The target is aminoalkylphosphonate N-acetyltransferase from Pseudomonadota.

Target sequence: MIVGRRPLLPQMVIRLLAKDELAMILPLVQELNPGVPPDVLAQRLQDMTAQGYRCAAALADDCCIGVAGIWLGTRFWCGRYLDVDNVIVDPQYRGVGIGQQLMDWVETYAHKEGCEIMVLDAYVTNHPAHRFYQRNGYQIIGYHFVKSLQSTDVSTSPTDSMTEVIDEDGAPRQEPWVR

Starting minibinder sequence: DDDDEFEDVKRRFLRLKRDDDLLRGGDLSLIRFDEDDDFYVVSLFFPEEFISIYFFFYSERDAKRFFDFVEEFEEEQ

In silico complex, binder last:
Amino acid sequence: MIVGRRPLLPQMVIRLLAKDELAMILPLVQELNPGVPPDVLAQRLQDMTAQGYRCAAALADDCCIGVAGIWLGTRFWCGRYLDVDNVIVDPQYRGVGIGQQLMDWVETYAHKEGCEIMVLDAYVTNHPAHRFYQRNGYQIIGYHFVKSLQSTDVSTSPTDSMTEVIDEDGAPRQEPWVR
Amino acid sequence: DDDDEFEDVKRRFLRLKRDDDLLRGGDLSLIRFDEDDDFYVVSLFFPEEFISIYFFFYSERDAKRFFDFVEEFEEEQ
Repeated sequence: MIVGRRPLLPQMVIRLLAKDELAMILPLVQELNPGVPPDVLAQRLQDMTAQGYRCAAALADDCCIGVAGIWLGTRFWCGRYLDVDNVIVDPQYRGVGIGQQLMDWVETYAHKEGCEIMVLDAYVTNHPAHRFYQRNGYQIIGYHFVKSLQSTDVSTSPTDSMTEVIDEDGAPRQEPWVR
Repeated sequence: DDDDEFEDVKRRFLRLKRDDDLLRGGDLSLIRFDEDDDFYVVSLFFPEEFISIYFFFYSERDAKRFFDFVEEFEEEQ
């Protein structure tokens, strides 16, 4: 095939998924969690949905090509917040700004929901994500500490390769912003 | 001439407007990506439905043509 230009996505929709639509994110979530059995991910999604998890999806012809997970809550230190969880773009559609559009959409949604702050975590080894979030005005204000409650080998520590859902961790009172 | 992407996207927009009542009074934006991306986006945001629709272009000229077309279309509603 000779292509004079990139395969173009002619049209995309971003919207909040209804609760009964959330299962459509599972193929993309599986990519972030290759070692987790699919039925375990599906059960975890059911649990998360019951706890208030929502998701913005990027849709091309009703096919889910990107997701941004959403937790809404309130903490004493920051007030009402939106926690962005599981930002995933289908590999076939990367490099065309879908991740940026998803994050911009979620920020607008956070404003609509009365949030005072957006929060998220990225693994310490995920340097592309660090650059992306810092470029978008996110600041590092603390550390996420994790302790396993299962009897597991320390050589398989979750912090080394884990792509798990990140909950709101009650980030500590932050340092002053940099001028 | 041609396989003008403006005409393709215009047809998709008109079909969408014909088929879906959700598209009333959308907020229109033209989004440029940095030089690494080689494409342009016209977006419509519908605050009541809280839905965004994005139309992609290789050409800034065609993106601007589409932006102007949608703007005029919305004024005629």

All structures and outcomes here are computed rather than measured, with each outcome resting on a predicted interface.

The first trial, R12S/I51Y/I53R, comes out behind the starting design in the prediction. On the binder's third strand, Y51 lies against target R15 as isoleucine did, while R53 keeps the contact with target V13 and hydrogen-bonds to target Q11. In the first helix, the short S12 gives up arginine's contact with target P10. The new hydrogen bond apparently fails to offset the other changes, and the starting sequence remains the working design.

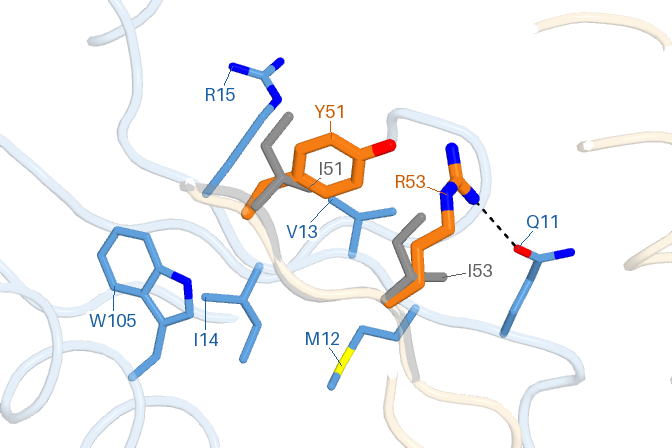
Binder I51Y and I53R beside target Q11, V13 and R15, with old side chains gray, new ones orange and target residues blue. Each close-up shows one of several predicted models, with close polar atoms joined by dashes; the text counts only contacts that most of the models share.

F56N/Y58R leaves the predicted stability about the same. At the end of the third strand, N56 loses phenylalanine's contact with target M12 but touches target L8 and L9 and hydrogen-bonds to the L9 backbone. In the following loop, R58 keeps one of tyrosine's two hydrogen bonds to the target backbone and brings a positive charge near target R5. Gains and losses may cancel, and neither substitution is kept.

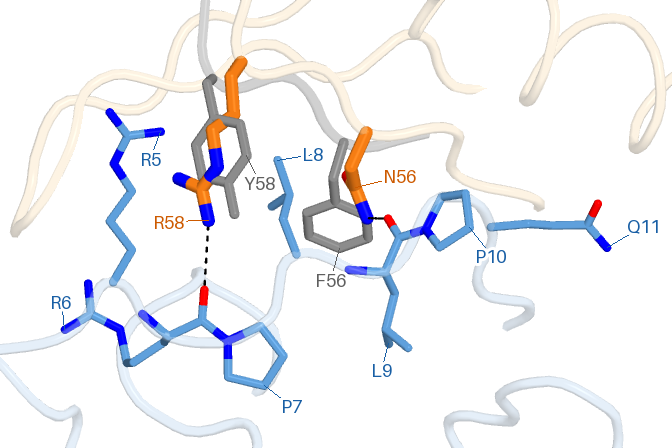
Binder F56N and Y58R along target residues R5 to Q11.

L30E/I53V/F56Y is predicted to stabilize the complex. Y56 still rests against target L9 and M12 and gains a hydrogen bond to target Q101, presumably through its added hydroxyl, although the backbone bond to target P10 drops out. V53, which suits a strand as isoleucine does, still touches target Q11 and V13. Position 30, in the first strand, has no lasting target contact before or after. The binder also shifts, bringing its D8 and R12 against target L8 and its L22 against target R15. No single substitution can be credited, and all three enter the working design.

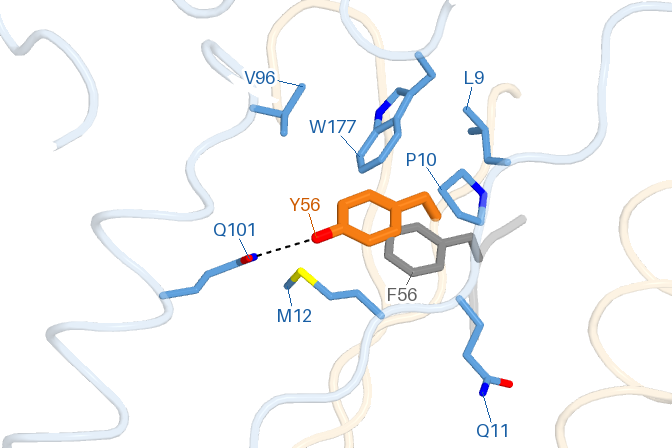
Binder F56Y among target L9, P10, M12, V96 and Q101.

With R12Y/D36Q/D38K, the prediction is essentially level with the working design. Binder R12 had touched target L8, hydrogen-bonded to the backbone of target L9 and formed a salt bridge with target D61. The uncharged Y12 instead leans on target Q11. In a binder loop, Q36 reaches target D169, while position 38 stays clear of the target. As the pose shifts, the binder's own R15 takes over the salt bridge to D61, which may explain the even result. The set is not adopted.

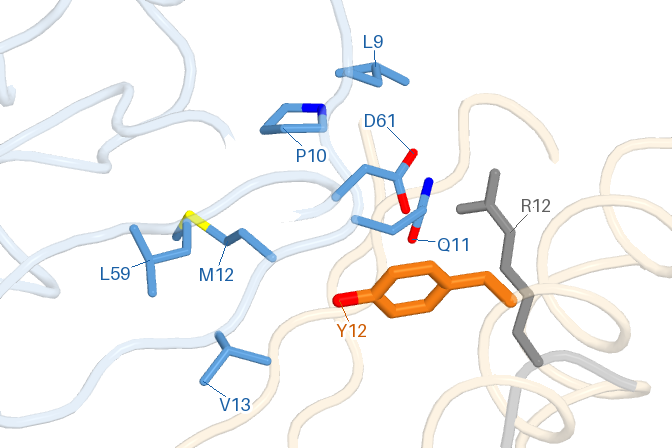
Binder R12Y near target L9, Q11 and D61.

I51T/Y58R also makes little predicted difference. T51, branched like isoleucine but smaller and more polar, still meets target R15. R58 trades tyrosine's contacts with target R6, P7 and L9 for one with target L8, again near the like charge of target R5. Binder Y56 regains the backbone bond to target P10, perhaps compensating. The working design is unchanged.

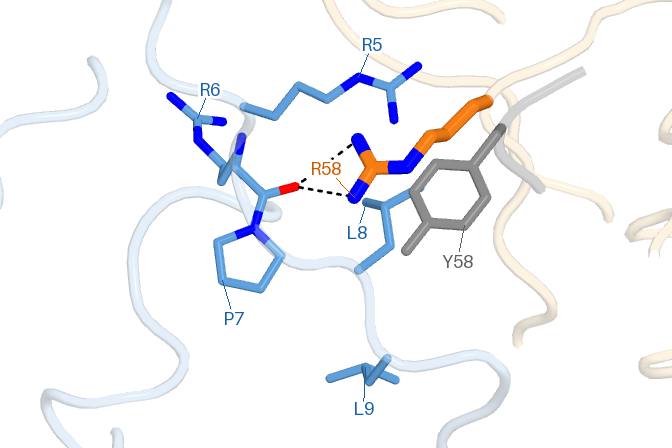
Binder Y58R beside the target loop from R5 to L9.

Y54N/Y58D is predicted to destabilize the complex. Binder Y54, midway along the third strand, forms a backbone hydrogen bond with target M12 and lays its side chain against target M12, I14 and Q101. N54 keeps the backbone pairing and adds hydrogen bonds to M12 and Q101, but no longer reaches I14. D58 loses hold of the target loop, and the pose shifts. The extra hydrogen bonds seem a poor exchange for the two rings, and the pair is discarded.

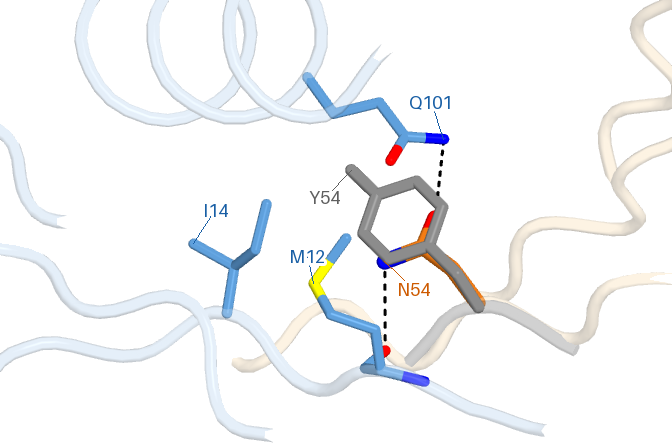
Binder Y54N with target M12, I14 and Q101.

F39A/F50M/Y58M neither gains nor loses appreciably in the prediction. At the start of the third strand, the flexible, hydrophobic M50 covers the same helical target residues as phenylalanine, W105, T108, Y109 and K112, and adds a hydrogen bond to W105 involving backbone. A39 loses target V96, which binder D37 touches instead in a shifted pose, and M58 makes no lasting contact. These two loop aromatics therefore look dispensable in this combination, but the set is not carried forward.

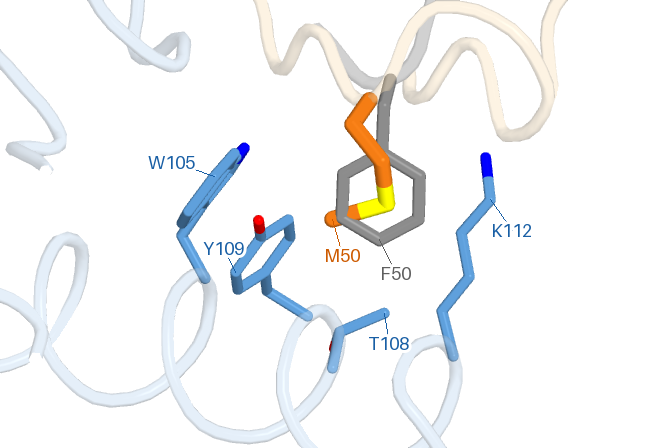
Binder F50M against target W105, T108, Y109 and K112.

L22R/Y54E falls behind in the prediction. Binder loop position 22 still touches target R15, but now sets one positive charge against another. E54 keeps the backbone pairing and the contacts with target M12 and Q101 while losing target I14, and binder Y56 loses its hydrogen bond to Q101. Charge repulsion and poorer hydrophobic cover are both plausible causes, and neither substitution is retained.

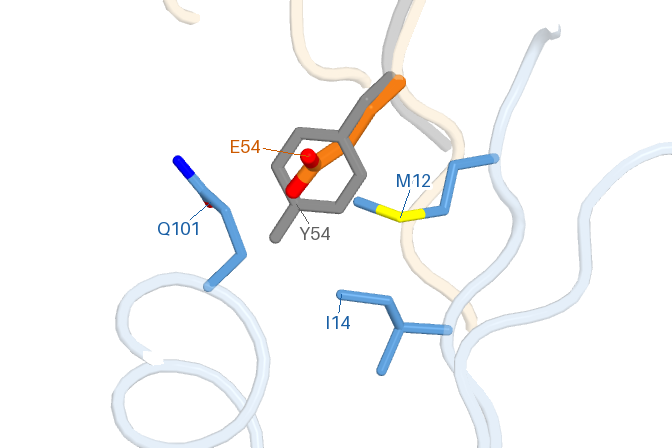
Binder Y54E with target M12, I14 and Q101.

D4Q/I51D/Y54V comes out far behind in the prediction. The binder can no longer be placed reliably on the target, so there are no new contacts to interpret. D4, near the binder's N-terminus, had no lasting contact, which points toward the strand substitutions. Aspartate might be expected to attract target R15, but it is a poor strand former, and valine has much less reach than tyrosine. The set is rejected.

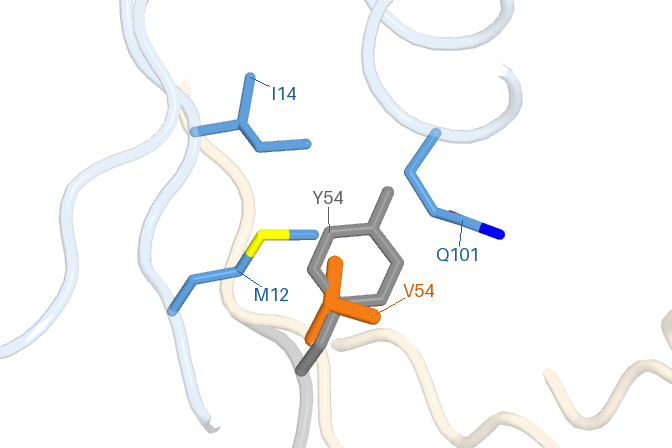
Binder Y54V with target M12, I14 and Q101.

D38S/Y56A is predicted to destabilize the complex severely. Binder position 38 stays away from the target with either side chain. A56 still touches target L9 but loses both target M12 and the hydrogen bond to target Q101. Asparagine, tolerated here earlier, could form a hydrogen bond of its own, whereas a methyl group offers neither that nor a ring's surface. Y56A is the likelier cause, and the working design stands.

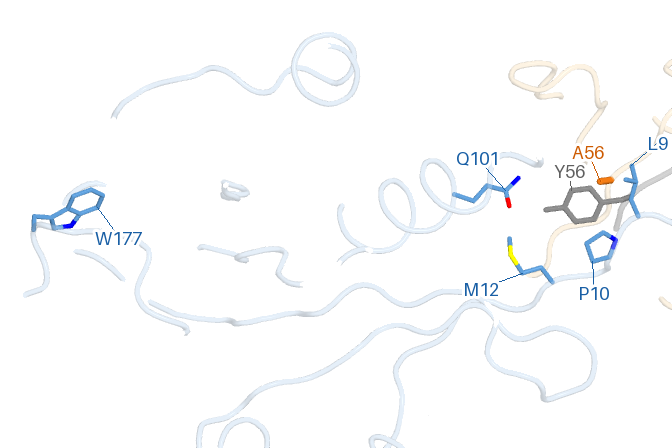
Binder Y56A near target L9, M12 and Q101.

For D4F/L16W, the prediction puts the variant behind. F4, like aspartate, finds no lasting target contact. In the first helix, W16 presses against target Q11, which leucine only grazed, while binder V53 loses Q11 and binder R12 loses target L8. The bulky ring may crowd its neighbors, but the contacts do not clearly explain the result. Both substitutions are dropped.

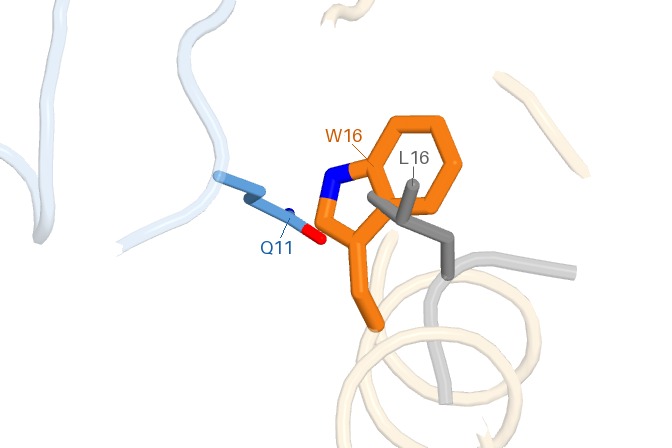
Binder L16W beside target Q11.

R12Y/D36N/Y56F leaves the predicted complex about as stable as before. Y12 again exchanges arginine's polar interactions for contact with target Q11, and N36 stays off the target. F56 cannot hydrogen-bond to target Q101, but its ring touches target L9, P10, M12 and V96. This suggests that the tyrosine hydroxyl is optional when hydrophobic contact replaces it. The working design keeps its own residues.

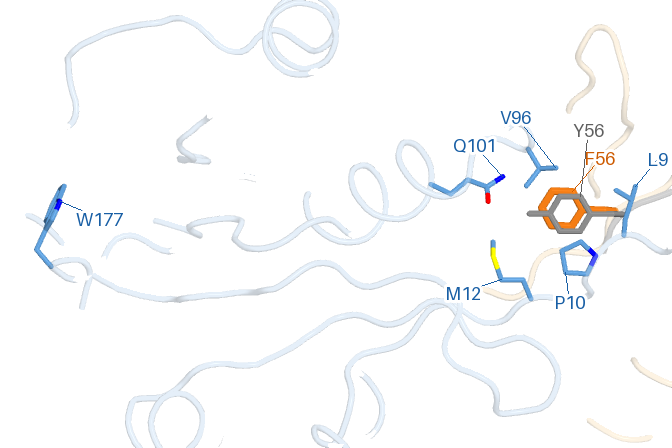
Binder Y56F among target L9, P10, M12, V96 and Q101.

F39L/F50L produces no clear change in the prediction. L39 preserves the hydrophobic contact with target V96. L50 lies against only target K112 of phenylalanine's four partners, but gains a hydrogen bond to target W105 involving backbone. Neither binder position appears to require a ring, though the pair is not adopted.

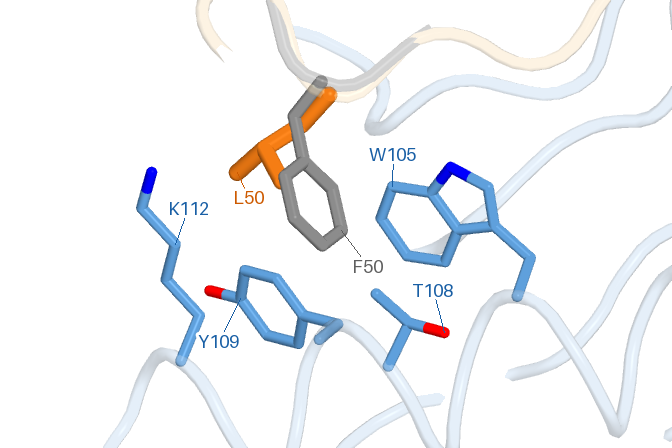
Binder F50L with target W105, T108, Y109 and K112.

L22Y/Y56A lands far behind in the prediction. Y22 hydrogen-bonds to target R15, where leucine simply touched it, while A56 again retains only target L9. A second large loss with alanine, alongside a different substitution, strengthens the inference that binder position 56 needs more than a methyl group. The pair is discarded.

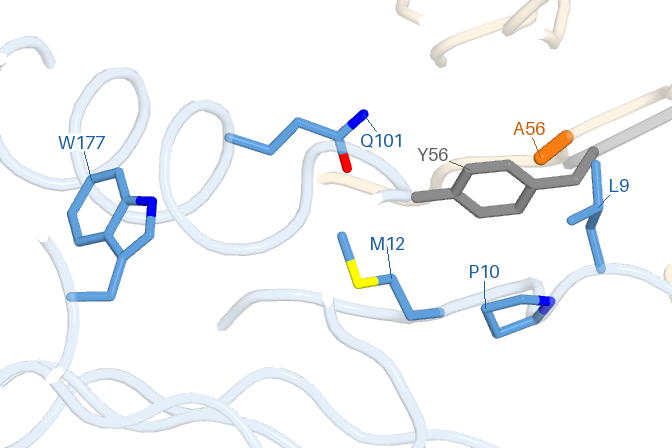
Binder Y56A with target L9, P10, M12 and Q101.

L16T/L22Y/Y54Q is predicted to be strongly destabilizing. T16 only brushes target Q11, as leucine did, and Y22 this time loses target R15. Q54 keeps the backbone pairing and touches the same target residues as tyrosine, M12, I14 and Q101, although binder Y56 loses its bond to Q101. The contacts hardly account for so large a loss. A slim polar chain may fill the site less well than a ring, but L22Y, present in two large losses, is also suspect. None is kept.

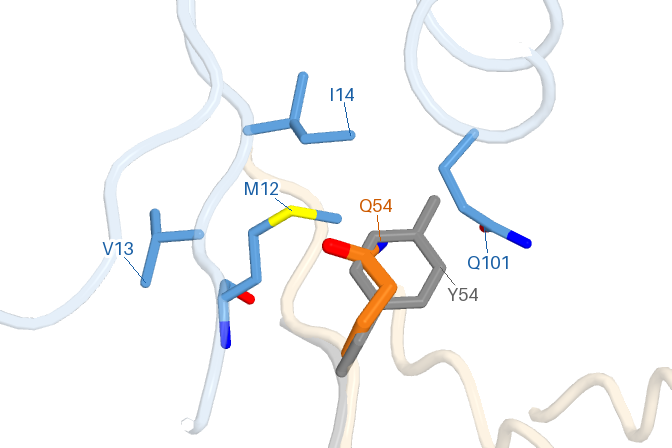
Binder Y54Q with target M12, I14 and Q101.

F50M/F55N comes out ahead in the prediction. M50 again covers target W105, T108, Y109 and K112 and adds the hydrogen bond to W105. On the same strand, N55 hydrogen-bonds to target Q11, giving that amide a polar partner where phenylalanine only rested against it. Binder L16 also gains target V13, and binder P47 gains a hydrogen bond to target K112 involving backbone, while binder Y56 loses target M12. F50M appeared earlier in a neutral set, which hints at a role for F55N without isolating it. Both join the working design.

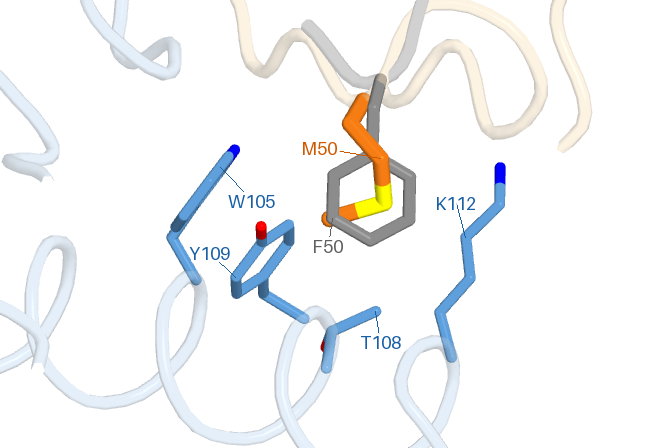
Binder F50M beside target W105, T108, Y109 and K112.

The best design overall thus carries L30E/F50M/I53V/F55N/F56Y. It comes out far ahead of the start in the prediction, with a confidently modelled interface.

Final sequence: DDDDEFEDVKRRFLRLKRDDDLLRGGDLSEIRFDEDDDFYVVSLFFPEEMISVYNYFYSERDAKRFFDFVEEFEEEQ

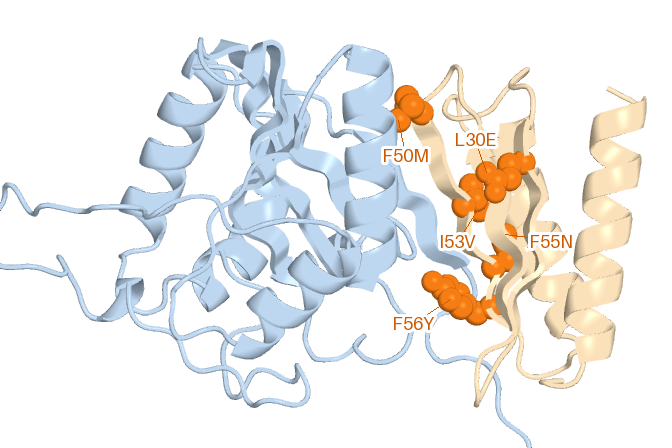
The whole final complex, with the target pale blue, the binder pale orange and side chains that differ from the start as orange spheres.

For this target, the predictions favor a binder strand that pairs through its backbone at positions 52, 54 and 56 with target I14, M12 and P10. Tyrosine is preferred at binder position 54, across target M12, I14 and Q101: every variant replacing it falls behind, though each carries other substitutions too. Position 56 does well with tyrosine or phenylalanine and tolerates asparagine in one setting. Position 50 suits a hydrophobic side chain, such as methionine, against the target helix bearing W105 and Y109. On the strand's other face, the favored design has compact branched residues at 51 and 53 and asparagine at 55, facing target R15, V13 and Q11. Binder positions 12, 39 and 58 contribute contacts but appear more forgiving.

The predictions argue most consistently against small or polar replacements for the ring at binder position 54 and against alanine at 56. With less certainty, they also disfavor arginine or tyrosine at 22, aspartate at 51 and tryptophan at 16.